Editing a nanobody against bacterial adenylosuccinate lyase

Target, adenylosuccinate lyase (possibly a single domain): MLHRHLNHQRYTLAAIDDAIARGRWGDWAELRQAALSDPVLLDKIERVCQARTADPYAQRYHFWRHYAQQHRASA

Starting nanobody, numbered sequentially along the chain: QVQLQESGGGLVEAGGSLRLSCLGSGLTGGFFWMGWFRQAPGKEREFVASIDLDTGSTNYADSVKGRFTISRDNAKNTVYLQMSSLKPEDTAVYYCAGLDRGLNNVWGQGTQVTVSS

Predicted starting complex, target first:
Amino acid sequence: MLHRHLNHQRYTLAAIDDAIARGRWGDWAELRQAALSDPVLLDKIERVCQARTADPYAQRYHFWRHYAQQHRASA
Amino acid sequence: QVQLQESGGGLVEAGGSLRLSCLGSGLTGGFFWMGWFRQAPGKEREFVASIDLDTGSTNYADSVKGRFTISRDNAKNTVYLQMSSLKPEDTAVYYCAGLDRGLNNVWGQGTQVTVSS
């Protein structure tokens, strides 16, 4: 899992993809907390997810796309 | 083990309405996200609608927005898709999907919806 890469502005698109696709609940909690204070991260999350929404196993990406859209709208 | 079971599919005339149901069973921990996908013959499976089961927030594909409504019965671990103003292009197998608190991706077997002109 991406322990040290979850700090500051170190979420790359690849790190976000890995956290969504292979992360556990704790990794998801860390991503949610980082996104609350960083609208750039919300944009990155949405970009990762929109490339994956046709995937038959895409439940994780649809959850995170919706999360990003909702938090941008309620800012 | 953990299962989602769809029901309510069938044949309906264009302009008509149909309600799909998805029942979860065999669960420990419950779902926090449920949704509907569909797959027409020769096409890739596509997202239709979803609901966050903790907040009640819903999301829809642009092609169904304003015509389809997703809802939940909190007591029954059941999600509904109310489809209105149906078009022939809505013809597909509709799959219920879930994401449980263990982050398991769960799929139902699918239910056929056919919209005739």

Every structure and outcome here comes from a prediction model, and none is a laboratory measurement.

The first design, G98N/L103I, is a poorer predicted binder than the starting nanobody. Both positions are in CDR3, where Gly98 grazes target Gln59, while Leu103 rests against target Arg24, Trp25, Trp28 and Arg60 and makes a backbone hydrogen bond to Arg60. The variant cannot be placed reliably. Asparagine may crowd the loop, or isoleucine's branching may spoil leucine's fit. The start remains the working design.

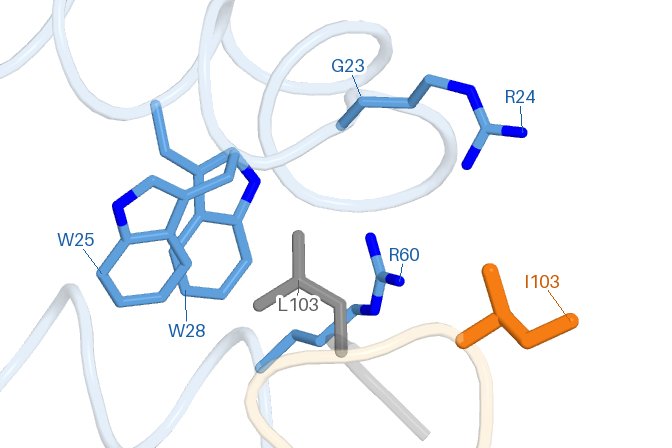
L103I overlaid on the earlier pose near target Arg24, Trp25, Trp28 and Arg60, with the old side chain gray, the new one orange and target residues blue. These views use one predicted model apiece and draw its polar contacts as dashes; the text counts only contacts that most of the models share.

With G98Y/N105K, predicted affinity is much lower. Binder Asn105 normally lies against target Gln59, and the variant has no dependable pose. Lysine would bring positive charge near target Arg60, and tyrosine needs far more room than glycine, so either could be responsible.

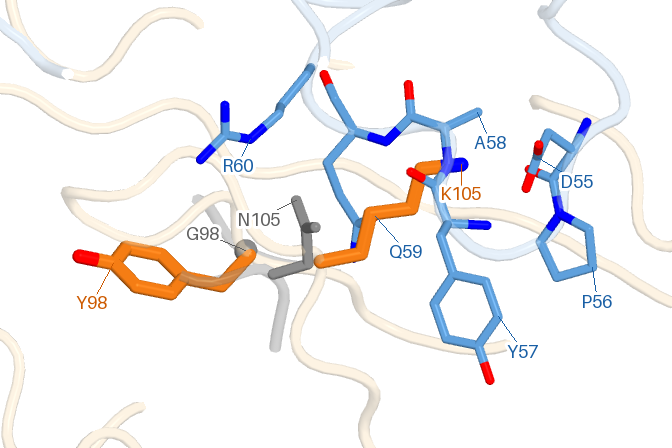
N105K and G98Y overlaid on the earlier pose, with target Tyr57, Gln59 and Arg60.

G98F/L99S scores far below the working design. Binder Leu99 nestles among target Trp28, Gln59 and Arg60, and serine would remove most of that nonpolar surface just as a ring arrives next door. The pose is uncertain, so this explanation is an inference from the starting contacts.

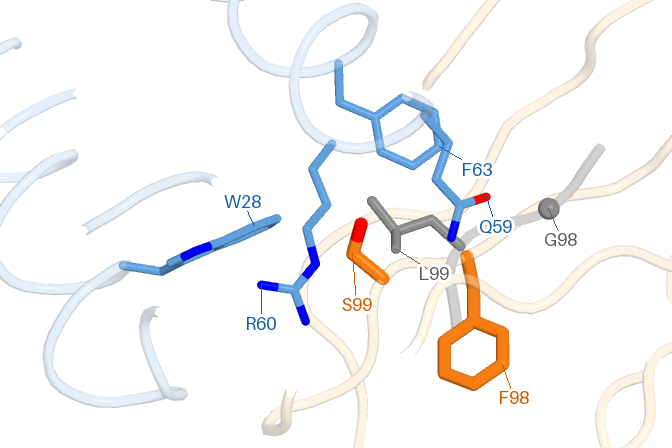
L99S and G98F with target Trp28, Gln59, Arg60 and Phe63.

F32Y/S57L is predicted to weaken binding. In CDR1, Phe32 sits against target Trp25, Trp28 and Phe63, and in CDR2, Ser57 hydrogen-bonds to target His66 and Gln70. Tyrosine adds a polar hydroxyl to an aromatic patch, and leucine's side chain cannot hydrogen-bond. Without a trustworthy pose, neither cost can be confirmed.

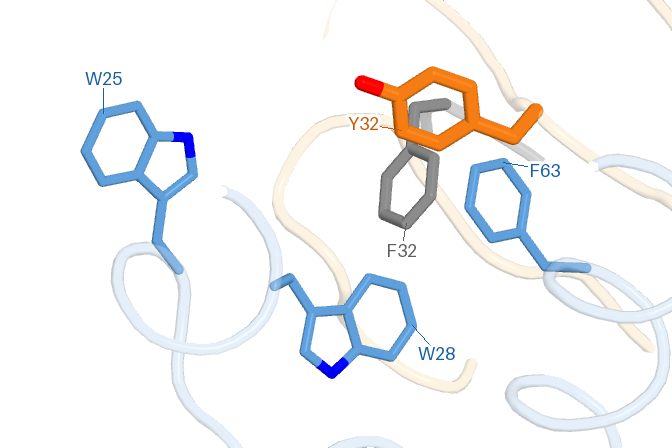
F32Y with target Trp25, Trp28 and Phe63.

W33L/T58L is expected to hurt considerably. Binder Trp33 covers target Gln59 and Phe63, whereas Thr58 only brushes target His66. The model cannot settle on a placement for the variant. Losing the broad indole ring seems the likelier cause, though the edits are not tested apart.

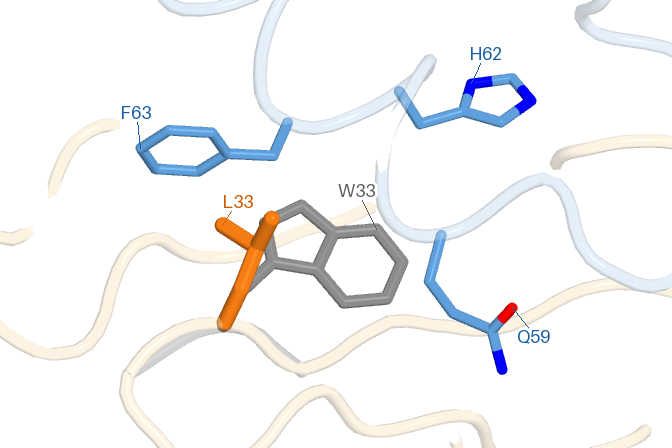
W33L overlaid on the earlier pose beside target Gln59, His62 and Phe63.

Predicted affinity is lower for F32Y/D52E. Asp52, in CDR2, has only a glancing contact with target Phe63, and glutamate keeps its charge while extending its reach. Again the pose is unreliable. Both designs containing Tyr32 fall short, which casts suspicion on the hydroxyl, although each carries another edit.

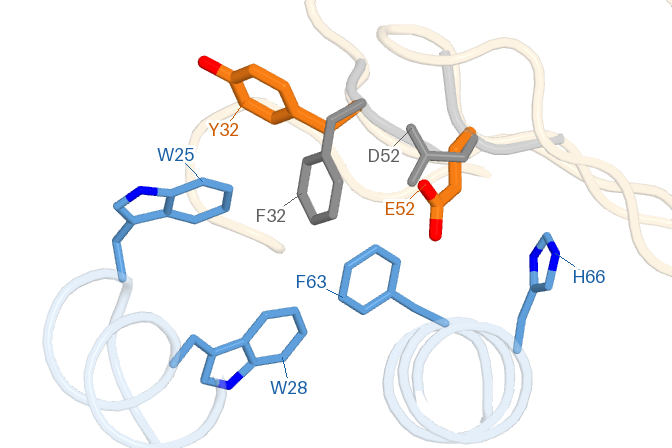
F32Y and D52E overlaid on the earlier pose, with target Trp25, Trp28, Phe63 and His66.

S50R/R101H gives a much poorer predicted binder. Ser50 in CDR2 just reaches target His66, and Arg101 in CDR3 just reaches target Trp25. Those light contacts do not explain the drop, and the variant's placement is uncertain. One possibility is that arginine at 50 is hard to bury against the target's helix.

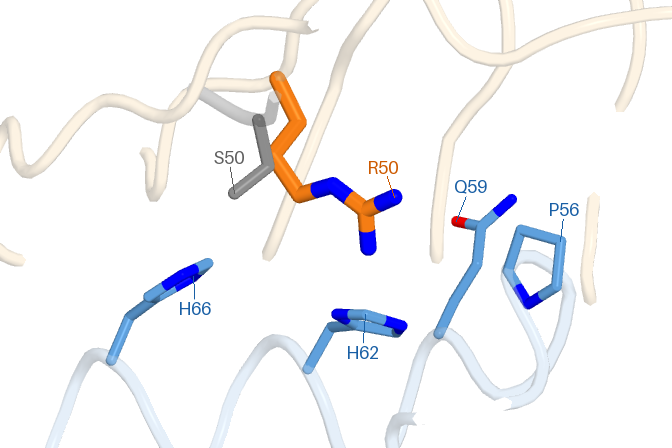
S50R with target Gln59, His62 and His66.

S57T/R101T leaves predicted affinity about the same. Binder Thr57 loses serine's hydrogen bonds to target His66 and Gln70 and only skims Gln70, while Thr101 gains a backbone hydrogen bond to target Trp25. Target Arg60 also trades a packing contact with binder Leu103 for one with Asn105. Gains and losses plausibly cancel, and the start stays as the working design.

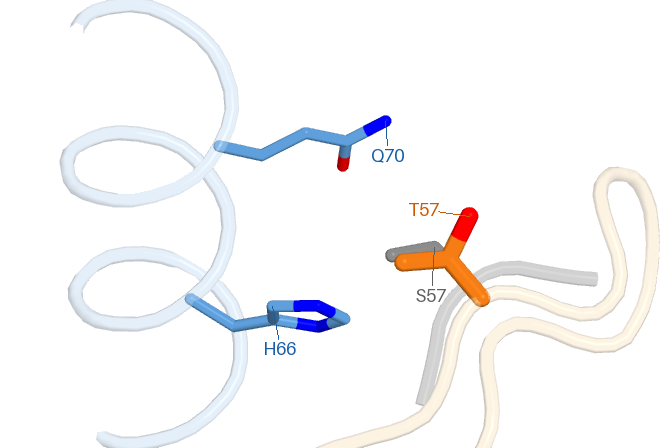
S57T with target His66 and Gln70.

G30S/S50M is predicted to strengthen binding greatly. Where binder Ser50 hardly met target His66, Met50 lies against Phe63, His66 and Tyr67, a ring-lined surface that suits a flexible, nonpolar side chain. Ser30 in CDR1 adds a faint contact with target Trp25 that glycine lacked.

The pose also shifts. Binder Phe32 leaves target Phe63 and gains Ala29 and Arg32, binder Trp33 exchanges Gln59 for Trp28, and framework Phe47 leaves target His62. Methionine looks like the main contributor, but the edits arrive together, and both enter the working design.

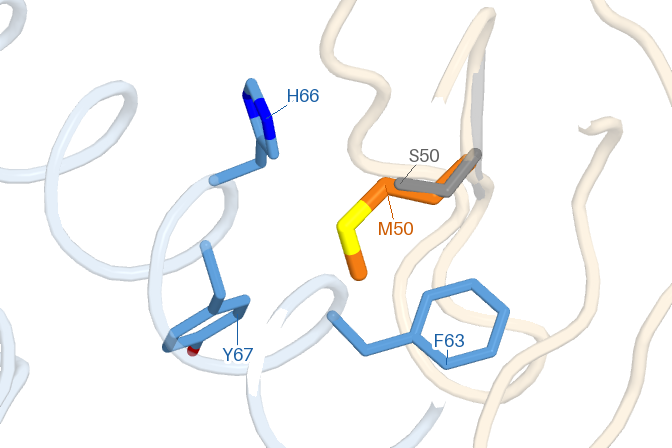
S50M with target Phe63, His66 and Tyr67, the old binder overlaid on the new pose.

F32R/S57D scores far below this new working design. Binder Phe32 now lies against target Trp25, Trp28, Ala29 and Arg32, while Ser57 has only a slight contact with target His71. No convincing pose emerges for the variant. Arginine would replace a well-seated ring with a positive charge next to the target's own Arg32, a plausible penalty.

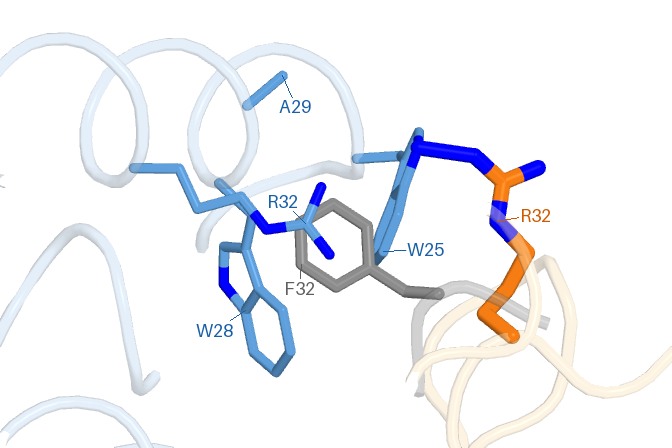
F32R with target Trp25, Trp28, Ala29 and Arg32.

M34R/M50S is a poorer predicted binder. The restored Ser50 hydrogen-bonds to target His66 but gives up methionine's contacts with Phe63 and Tyr67. In CDR1, Met34 grazes target Phe63, whereas Arg34 makes no lasting contact. The pose moves, with binder Phe32 returning to Phe63 and Trp33 losing Trp28. This partial reversal, with Ser30 still present, supports a role for Met50, although Arg34 clouds the comparison.

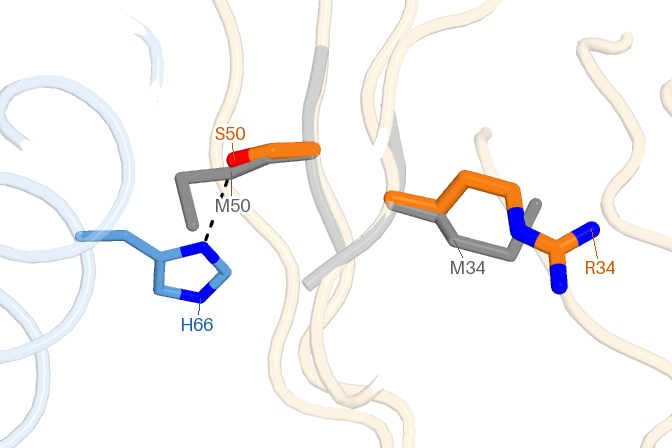
M50S and M34R with target His66, the old binder overlaid on the new pose.

For W33I/G35F, predicted affinity is much lower. Binder Trp33 spans target Trp28, Phe63, Trp64 and Tyr67, and isoleucine keeps only Phe63. Gly35 lightly touches Phe63, while its replacement leans on target Gln59. As the pose shifts, binder Phe32 loses Trp28, Ala29 and Arg32. New framework contacts with target Ala58 and His62 apparently cannot make up for the lost aromatic packing.

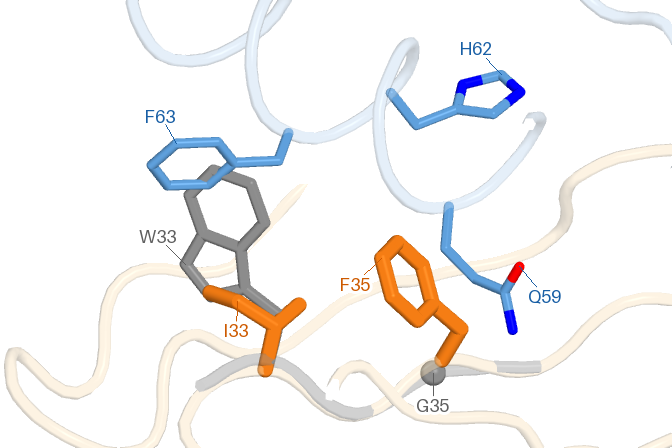
W33I and G35F with target Gln59, His62 and Phe63, the old binder overlaid on the new pose.

S57L/N59R is expected to hurt badly. Asn59 in CDR2 hydrogen-bonds to the backbone of target His66 and rests against His66 and Gln70. Arginine may be too long for that close polar fit, and leucine puts a larger, nonpolar group in place of binder Ser57 near target His71. The variant's pose is too uncertain to distinguish these effects.

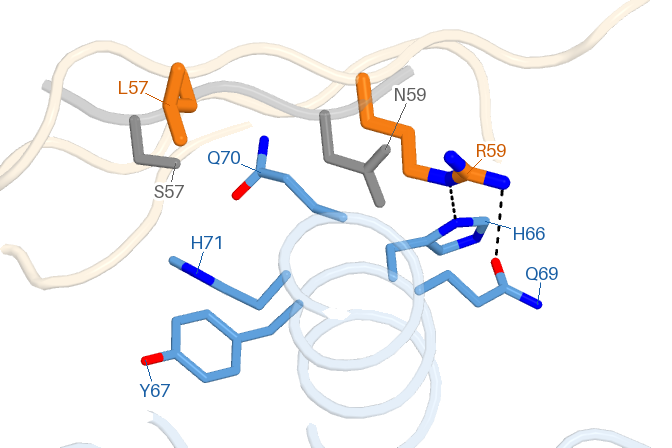
N59R and S57L with target His66, Tyr67, Gln70 and His71.

F32L/G35N is predicted to weaken binding sharply, and the model finds no reliable placement. Leucine keeps binder position 32 nonpolar but lacks a flat ring to present to target Trp25 and Trp28. Asparagine at 35 adds polar bulk near target Phe63, where there may be little space.

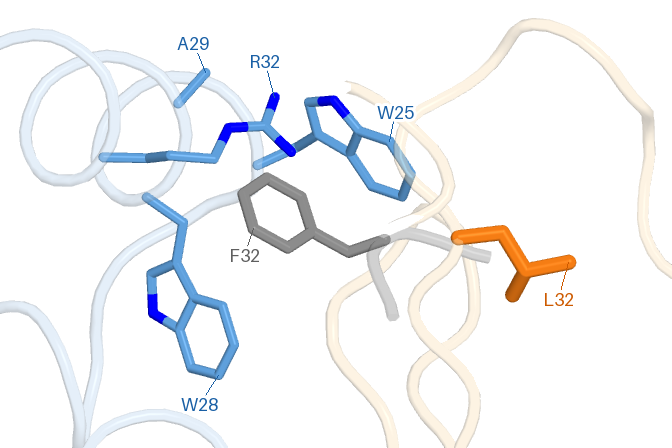
F32L overlaid on the earlier pose among target Trp25, Trp28, Ala29 and Arg32.

M34I/R101P scores well below the working design. Binder Ile34 skims target Phe63 just as methionine does. Pro101 turns arginine's faint touch on target Trp25 into packing against Arg24, Trp25 and Trp28, with a backbone hydrogen bond to Arg60. Elsewhere, however, binder Trp33 loses target Trp28, Arg45 loses Tyr57 and Met50 loses His66. Proline may reshape CDR3, or isoleucine may disturb the core beneath CDR1, so extra local contacts can mislead.

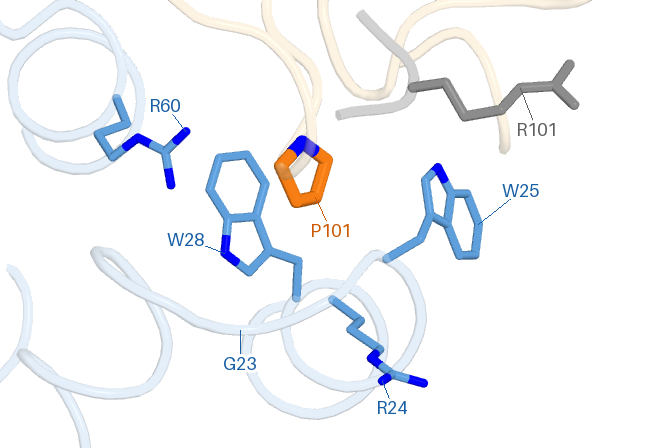
R101P with target Arg24, Trp25, Trp28 and Arg60, the old binder overlaid on the new pose.

N59H/N105D is a better predicted binder. Binder His59 gives up asparagine's contacts with target His66, but lies against Tyr67 and Gln70 and hydrogen-bonds to Gln70, combining a ring with polar atoms. Binder Asp105 keeps the contact with target Gln59 and adds a salt bridge to Arg60, a change of charge with almost no change of size. Either edit could account for the gain, and both join the working design.

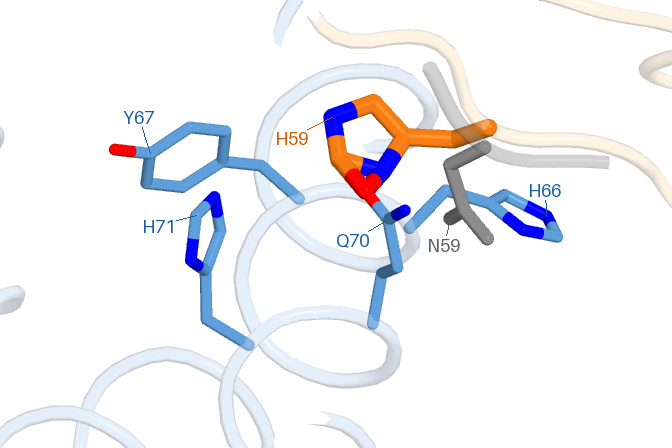
N59H with target His66, Tyr67, Gln70 and His71.

T58N/N104L is expected to hurt substantially. Binder Thr58 makes a backbone hydrogen bond to target Gln70, and Asn104 in CDR3 only brushes target Arg60. The variant has no dependable pose, and these contacts explain little, since asparagine could make the same backbone bond. A change in loop shape is possible.

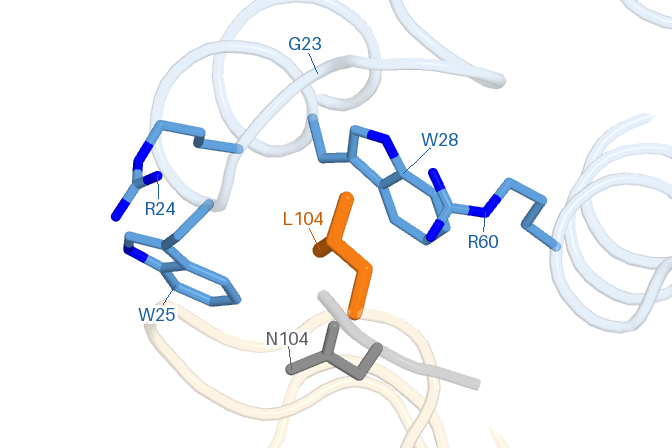
N104L with target Arg24, Trp25, Trp28 and Arg60.

Predicted affinity falls steeply with M34V/G98E. The edited positions keep their light contacts, Val34 with target Phe63 and Glu98 with Gln59 and Phe63. The losses lie elsewhere, as binder Arg45 leaves target Tyr57, Phe47 leaves Phe63 and Leu103 leaves Trp25. The effect is probably indirect, perhaps because Met34 and Gly98 help position their loops.

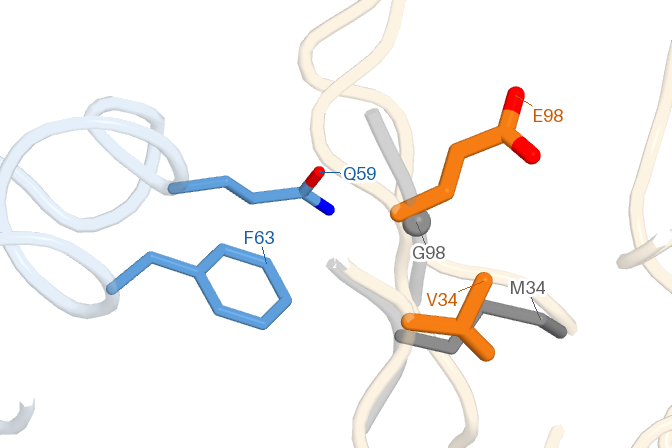
G98E and M34V with target Gln59 and Phe63.

R101W/N104A is a far poorer predicted binder. Binder Arg101 by now rests against target Trp25, and tryptophan does the same without gaining partners. Ala104 drops asparagine's slight contact with target Arg60. Binder Trp33 also loses target Trp28, and framework Phe37 and Glu44 lose Gln59 and Pro56, suggesting that changes in CDR3 unsettle the wider interface.

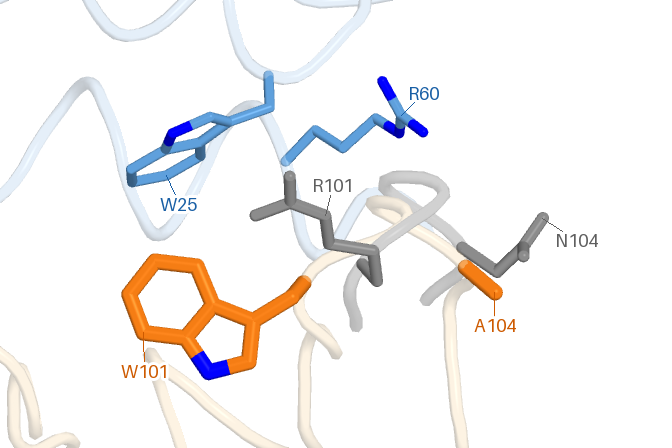
R101W and N104A with target Trp25 and Arg60.

The best design overall carries G30S/S50M/N59H/N105D. It scores far above the starting nanobody, and its modelled interface is confident.

Final sequence: QVQLQESGGGLVEAGGSLRLSCLGSGLTGSFFWMGWFRQAPGKEREFVAMIDLDTGSTHYADSVKGRFTISRDNAKNTVYLQMSSLKPEDTAVYYCAGLDRGLNDVWGQGTQVTVSS

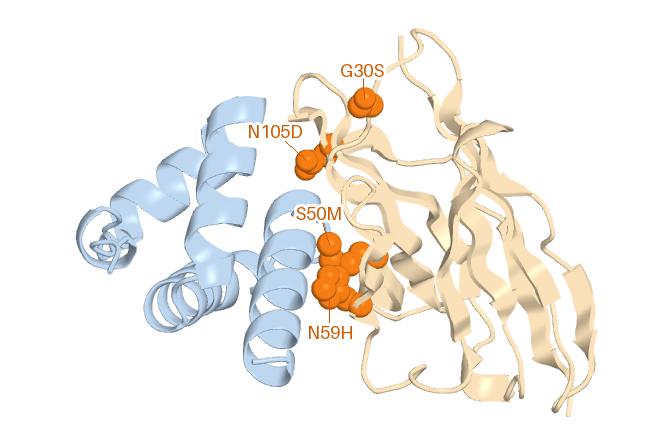
The final complex, with the target pale blue, the binder pale orange and side chains that differ from the start as orange spheres.

The predictions favor broad aromatic and nonpolar coverage of this target's helices. That means phenylalanine at binder 32 against target Trp25 and Trp28, tryptophan at 33 across Trp28, Phe63, Trp64 and Tyr67, and methionine at 50 against Phe63 and Tyr67. Leucines at 99 and 103 cover the area around target Trp28 and Arg60, while framework Phe37, Phe47 and Trp107 extend the interface along the stretch from target Tyr57 to His66.

Around that core, the predictions favor matched polar partners. Binder Asp105 pairs with target Arg60, and Asp52 with target Arg32. Binder His59 and the backbone of Thr58 hydrogen-bond to target Gln70, and the backbones of Leu103 and Val106 bond to target Arg60 and Gln59.

The changes to avoid, bearing in mind that every edit was tested with a partner, are replacing binder Phe32 or Trp33, adding side chains at Gly35 or Gly98, and placing positive charge near the target's arginines. Designs that replace Met34 or Asn104 also score lower, so even residues that hardly reach the target may be worth keeping for the shape they give the binder.